Target sequence, a restriction endonuclease or one domain of it: MAAFTDAVHDALADALAERLPGFDWTTEERVRRTPVDVAGETADRRVFVEVEMRRADPANNPVKLARYADAGDFDRPVFLVQAFSDYYALDTGGVSSKRANAEFVGALADDHVPGFAYRALDLPLAPPKHGEYAEEWRPAVDALADELVELV

Starting binder sequence, a minibinder of 63 residues in three helices: MSELERIVDEYIDNPGSPEALRALERAFAEASPGEGYELFLVLIRIMEESFEAEDREEEERRR

Structure prediction before any mutation:
């Protein structure tokens, strides 16, 4: 749910539109039945950004999008970026198995699906309780946008 | 494919296991390009099936 996550998606799309005006950025674009949090496109390529706040199975996104790419659903190369909140950081260091699975699948899809590329990035914020906003979330979104500029 | 499916199942059932991950990584490393693609498709199919089951359980808990 919903209000904070929607705000993050909107802010990220705005930040990317400011930094990368050659892309058309939207939020919640549907790819088949799957809404993608933030999507950008040019005539030559598409970029999908999935913001993973606390999803139990974040590998779901690279699995679905890679399958669609393999099936020929896209008319341009696709670059998927997953941005993981601090929910997936372990207190002992490293990342949770949930994030590790997503990164493993994404990397394999990058290797095996023509026209599909993948990167994992950090969104340095702890996802808040339902109905609340995380502290200092806008700087975290801006930092993510800065990293995305360097990748696309 | 039966052996590759076992390796994938073990990984899915034990995502925190270094042994399961290394077995899957070795399978990809030893595969020819065609075999690697087939293994990737098996992995994707099993993961998608697992995620659909989990999604249904979470939806029911939200009721």

The site on the target was mostly helical and drew on two stretches of sequence. One ran from Asp57 to Asp70 and mixed the nonpolar Ala59, Val63 and Ala66 with polar and charged residues such as Asn60, Lys64 and Arg67. The other ran from Ser97 to Val113 and included Asn101, Phe104, Val105, Leu108 and His112.

Nothing here was measured: all structures and binding outcomes were computed. Each round made one swap in the best design so far.

## Round 1: G36T

Gly36, in the binder's third helix, became threonine. The starting design had no reliable placement on the target, so the glycine's contacts were unknown. The predicted effect on binding was detrimental, and the swap was dropped. The variant could not be placed either, leaving no contacts to explain the loss.

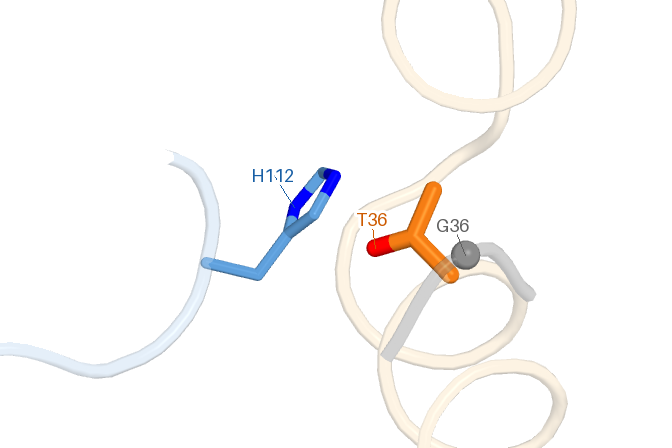
G36T beside target His112, with the old residue in gray, the new side chain in orange and target residues in blue. Dashes in these pictures mark polar contacts in a single prediction; only those that persist from model to model count as bonds in the text.

## Round 2: Y11S

Tyr11, in the binder's first helix, had no assignable partners when it was swapped for serine. Predicted affinity for the target worsened, and the binder's position stayed uncertain. Serine kept a hydroxyl but gave up the ring and its reach, which may have mattered. Tyrosine stayed.

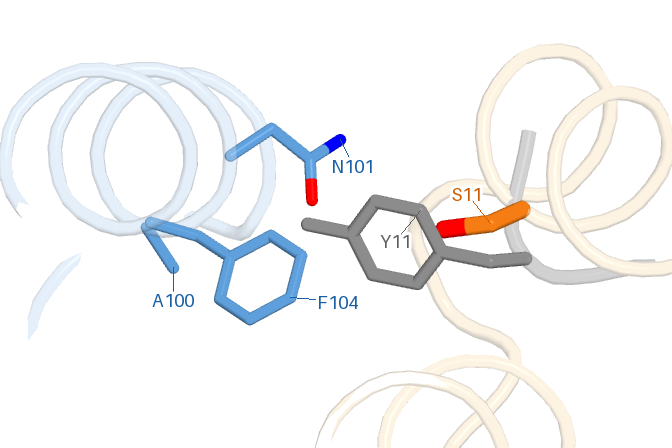
Y11S with target Ala100, Asn101 and Phe104.

## Round 3: L21Q

Leu21, in the binder's second helix and likewise without known contacts, became glutamine. The computed verdict was neutral for binding. No dependable binding geometry emerged, so the tolerance of a polar side chain went unexplained. The swap was not carried forward.

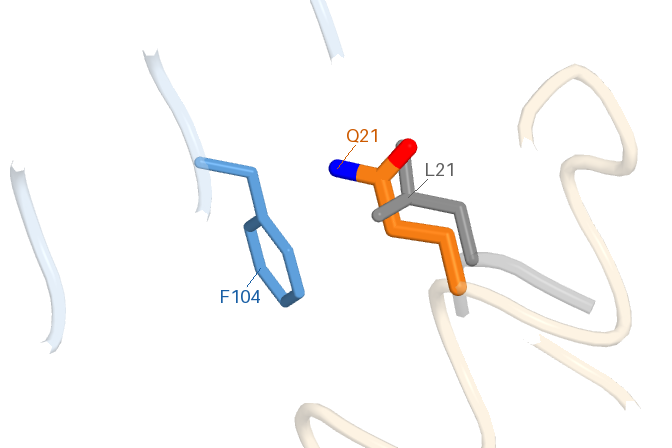
L21Q with target Phe104.

## Round 4: L21N

The same leucine, its partners still undefined, became asparagine. The predicted binding call was a loss, and the starting design stood. Again the complex was too uncertain to read. Since glutamine had been tolerated, asparagine's shorter reach or poorer fit to a helix was a likelier cause than polarity alone.

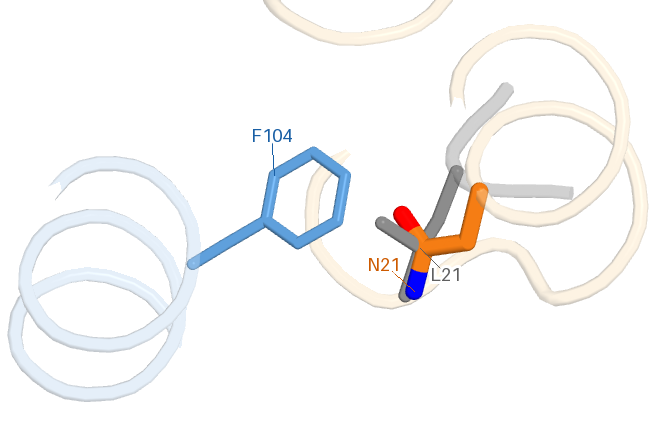
L21N with target Phe104.

## Round 5: L24A

Leu24, another second-helix residue with no established contacts, was shortened to alanine. Against the starting design, modelled binding was judged far better. The binder now took up a well-defined position, with Ala24 against target Phe104. A methyl group plausibly left room for the target's ring where leucine had crowded it, while keeping the surface nonpolar. L24A was carried forward.

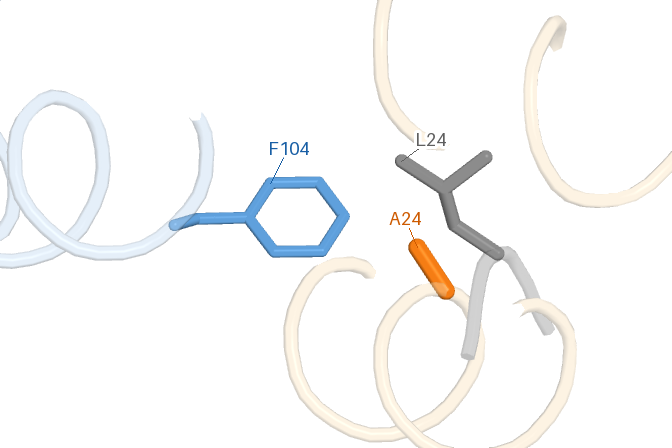
L24A with target Phe104.

## Round 6: E25F

The neighboring binder residue, Glu25, lay against target Phe104 and was swapped for phenylalanine. The prediction placed E25F far below the best design so far. The binder no longer settled reliably on the target. A rigid ring may have crowded Phe104, or the helix may have needed a polar residue at this edge.

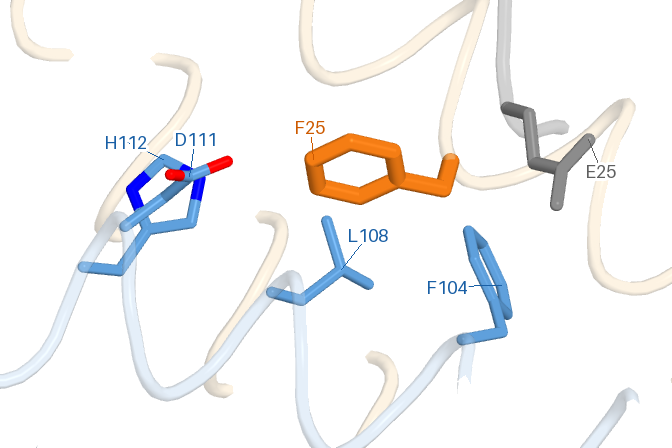
E25F laid onto the earlier design's pose, with target Phe104, Leu108, Asp111 and His112.

## Round 7: F40L

Phe40, in the binder's third helix, rested on target Leu108, Ala109, His112 and Val113. It became leucine. The predicted effect on binding was strongly detrimental. Leu40 still met Leu108 and His112 but lost Ala109 and Val113. The broad ring apparently filled this largely nonpolar patch in a way that a smaller, branched side chain could not.

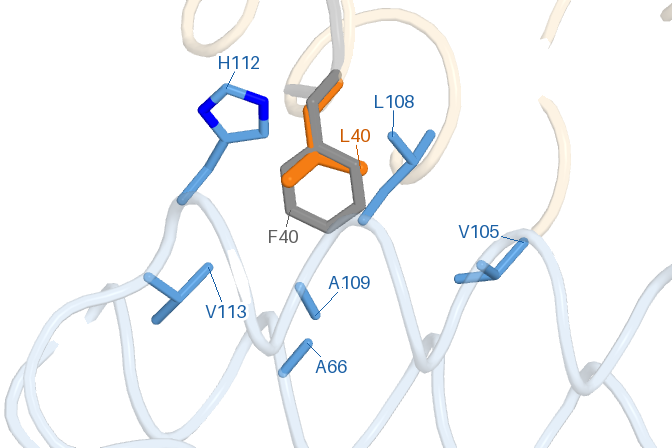
F40L with target Ala66, Val105, Leu108, Ala109, His112 and Val113.

## Round 8: F51I

Farther along that helix, Phe51 contacted target Asp57, Ala59 and Asn60. It was swapped for isoleucine, and predicted affinity worsened. Ile51 shifted to target Asn60, Val63 and Lys64, while binder Tyr37 lost its packing against target Asp70. That distant change suggested that the ring helped seat the whole helix.

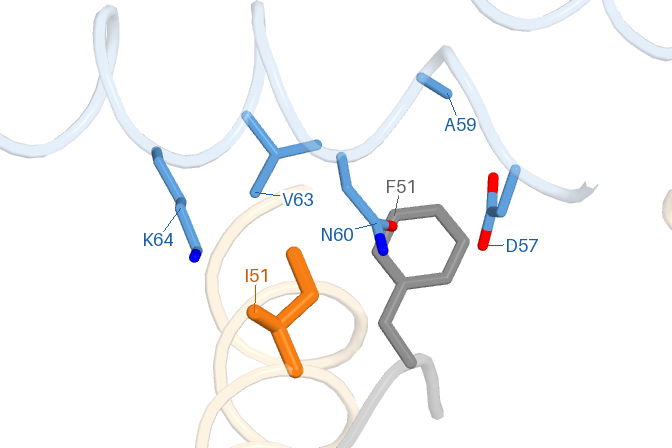
F51I with target Asp57, Ala59, Asn60, Val63 and Lys64.

## Round 9: Y37H

Binder Tyr37, early in the third helix, hydrogen-bonded to target Asp70 and leaned on both Asp70 and His112. It became histidine. The computed verdict was neutral, and tyrosine was retained. His37 lay against target His112 and hydrogen-bonded to its backbone. Binder Ile44 gained contact with target Ala66, while binder Phe40 lost target Val113. One polar aromatic residue seemed able to replace another, with the gains roughly offsetting the losses.

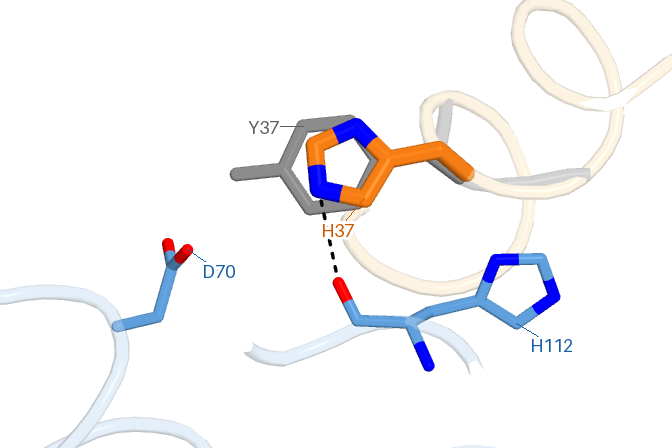
Y37H with target Asp70 and His112.

## Round 10: L43R

Leu43, in the binder's third helix, only grazed target Phe104 and Leu108. It was swapped for arginine. The predicted binding call was a large loss, and the variant had no trustworthy placement. A long, charged side chain was probably costly beside these nonpolar residues, and the leucine may also have supported the binder's own core.

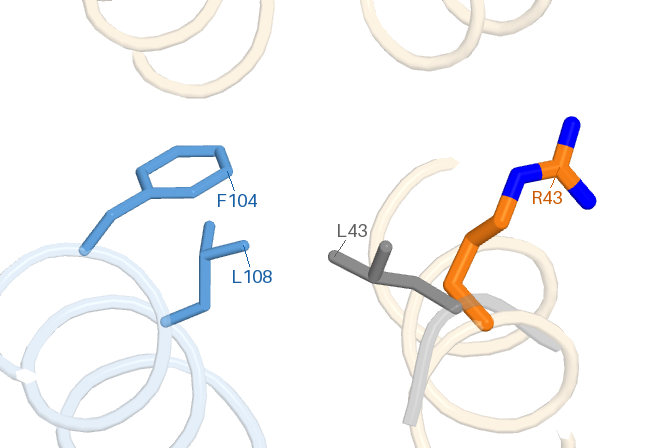
L43R with target Phe104 and Leu108.

## Round 11: G36K

Binder Gly36, which now sat just within reach of target His112, became lysine. Against the best design so far, modelled binding was judged far worse. The complex lost its defined arrangement. Glycine may have allowed a close approach to His112 that a long side chain blocked.

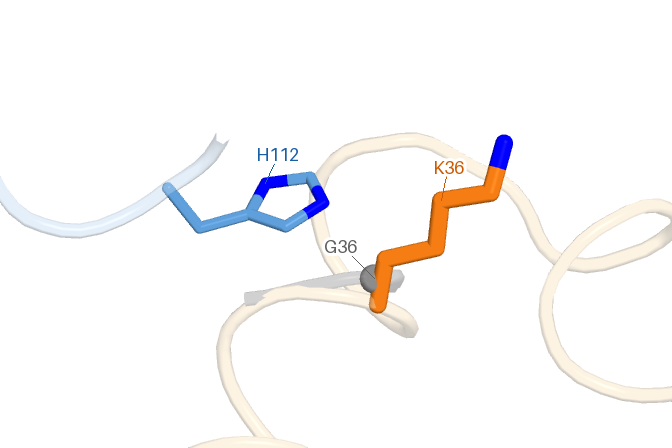
G36K with target His112.

## Round 12: Y11G

Binder Tyr11 hydrogen-bonded to target Asn101 and pressed against Asn101 and Phe104. It was swapped for glycine. The prediction placed Y11G far below the best design so far, and no clear docking position remained. Glycine removed both ring and hydroxyl and may have loosened the first helix. Together with Y11S, this pointed to a need for tyrosine's size and reach.

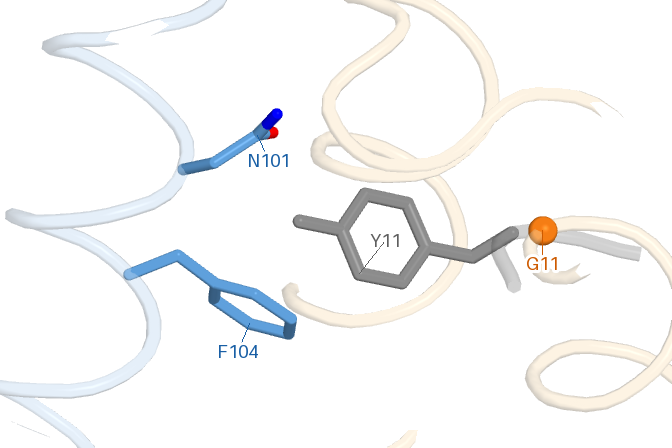
Y11G laid onto the earlier design's pose, with target Asn101 and Phe104.

## Round 13: G36N

Binder Gly36, with its faint contact to target His112, became asparagine. The predicted effect on binding was detrimental. Asn36 touched His112 and hydrogen-bonded to it, but binder Tyr37 lost both its hydrogen bond and its packing with target Asp70. The new bond apparently came at the neighbor's expense. Threonine, lysine and asparagine had all fared worse than glycine, consistent with a shortage of room.

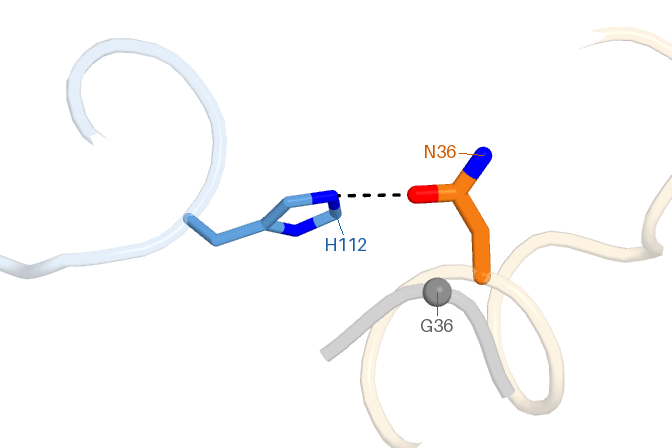
G36N with target His112.

## Round 14: D55R

Asp55, late in the binder's third helix, had no persistent contact with the target. It became arginine, reversing the charge. The computed verdict was stabilizing for binding, and D55R was carried forward alongside L24A. Arg55 found no lasting partner either, so direct contacts did not explain the gain. One possibility was that a positive charge in this acidic part of the binder eased repulsion from target Asp57.

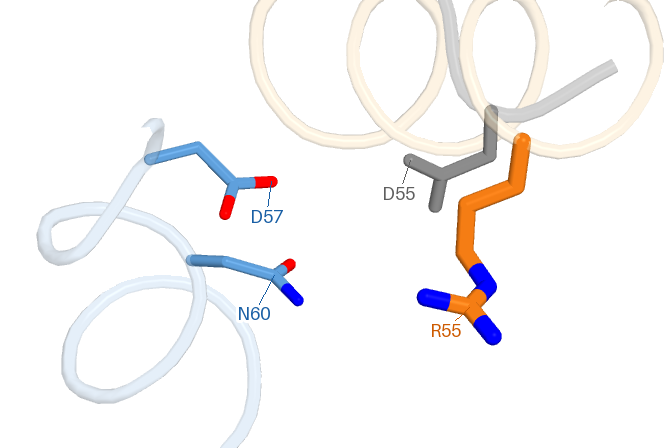
D55R with target Asp57 and Asn60.

## Round 15: F40L

The leucine swap at binder Phe40 was repeated in the design carrying D55R, where the ring covered target Leu108, Ala109 and His112. The predicted binding call was a loss. Leu40 kept the same partners, so missing contacts could not account for it this time. Across both backgrounds, the likelier explanation was that phenylalanine filled the patch more completely.

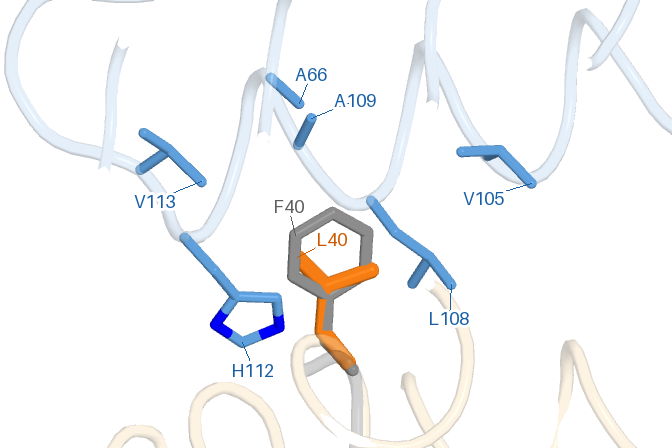
F40L with target Ala66, Val105, Leu108, Ala109, His112 and Val113.

## Round 16: F51I

Binder Phe51, now touching target Asp57, Ala59, Asn60 and Val63, again became isoleucine. Against the best design so far, modelled binding was judged worse. Ile51 kept only Asp57 and Asn60. The binder's Arg55 gained a salt bridge to target Asp57 but also approached the target's own Arg55, a like charge. The salt bridge seemingly could not offset that repulsion and the loss of the ring.

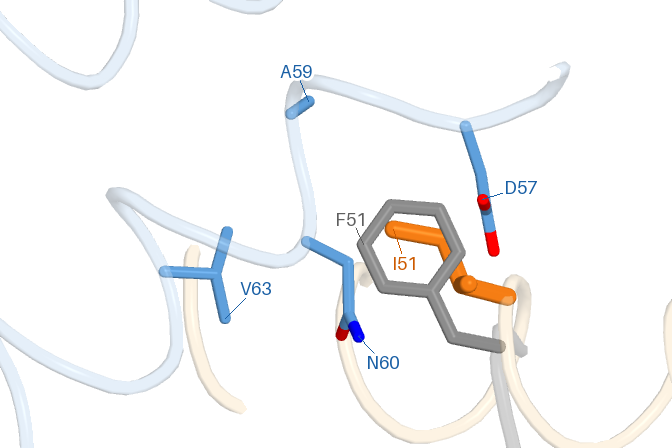
F51I with target Asp57, Ala59, Asn60 and Val63.

## Round 17: L41E

Leu41, in the binder's third helix, lightly brushed target Asp70 and was swapped for glutamate. The prediction placed L41E below the best design so far. Glu41 brought its negative charge close to that of Asp70, and repulsion was the likely cost. Leucine stayed.

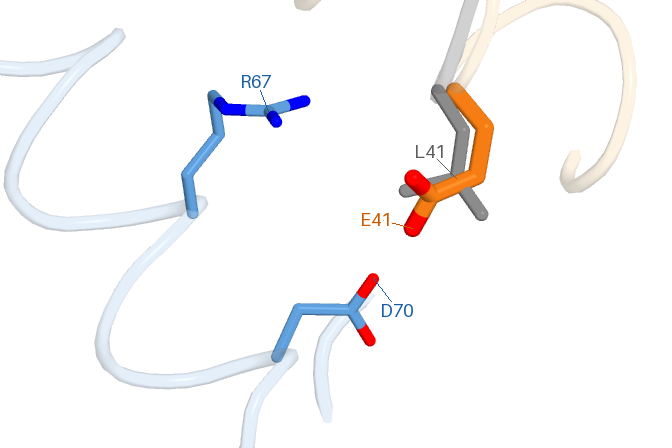
L41E with target Arg67 and Asp70.

## The final design

The best design overall carried L24A and D55R. It was predicted to bind far better than the start, with a confidently modelled interface.

Final binder sequence: MSELERIVDEYIDNPGSPEALRAAERAFAEASPGEGYELFLVLIRIMEESFEAERREEEERRR

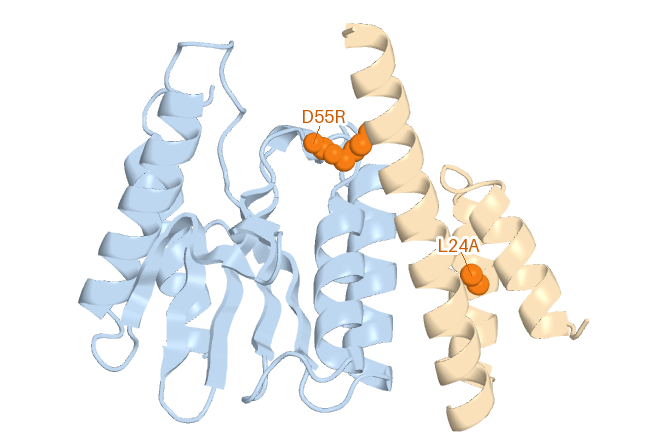
The whole final complex, with the target in pale blue, the binder in pale orange and the side chains from L24A and D55R as orange spheres.

## What this target wanted from a binder

The predictions favored a close but uncrowded fit around target Phe104, which met binder Tyr11, Leu21, Ala24, Glu25 and Phe28. Position 24 did far better with a small side chain, and position 11 preferred tyrosine, which could both pack and hydrogen-bond to target Asn101. The backbone of binder Pro15 also bonded to Asn101.

Along the third helix, the predictions favored aromatic rings at binder positions 40 and 51, the first over target Leu108, Ala109 and His112, the second over Asp57, Ala59, Asn60 and Val63. Position 36 did best as glycine, and position 37 accepted tyrosine or histidine. Binder Ile44, Met47 and Glu48 gathered around target Val63, and Glu48 formed a salt bridge with target Arg67, though these positions were never varied. Arginine was preferred to aspartate at binder position 55, perhaps through longer-range electrostatics.

The binder changes that the predictions argued against were added bulk at 24, 25 or 36, loss of the rings at 11, 40 or 51, asparagine at 21, arginine at 43 beside the target's nonpolar patch, and a negative charge at 41 next to target Asp70.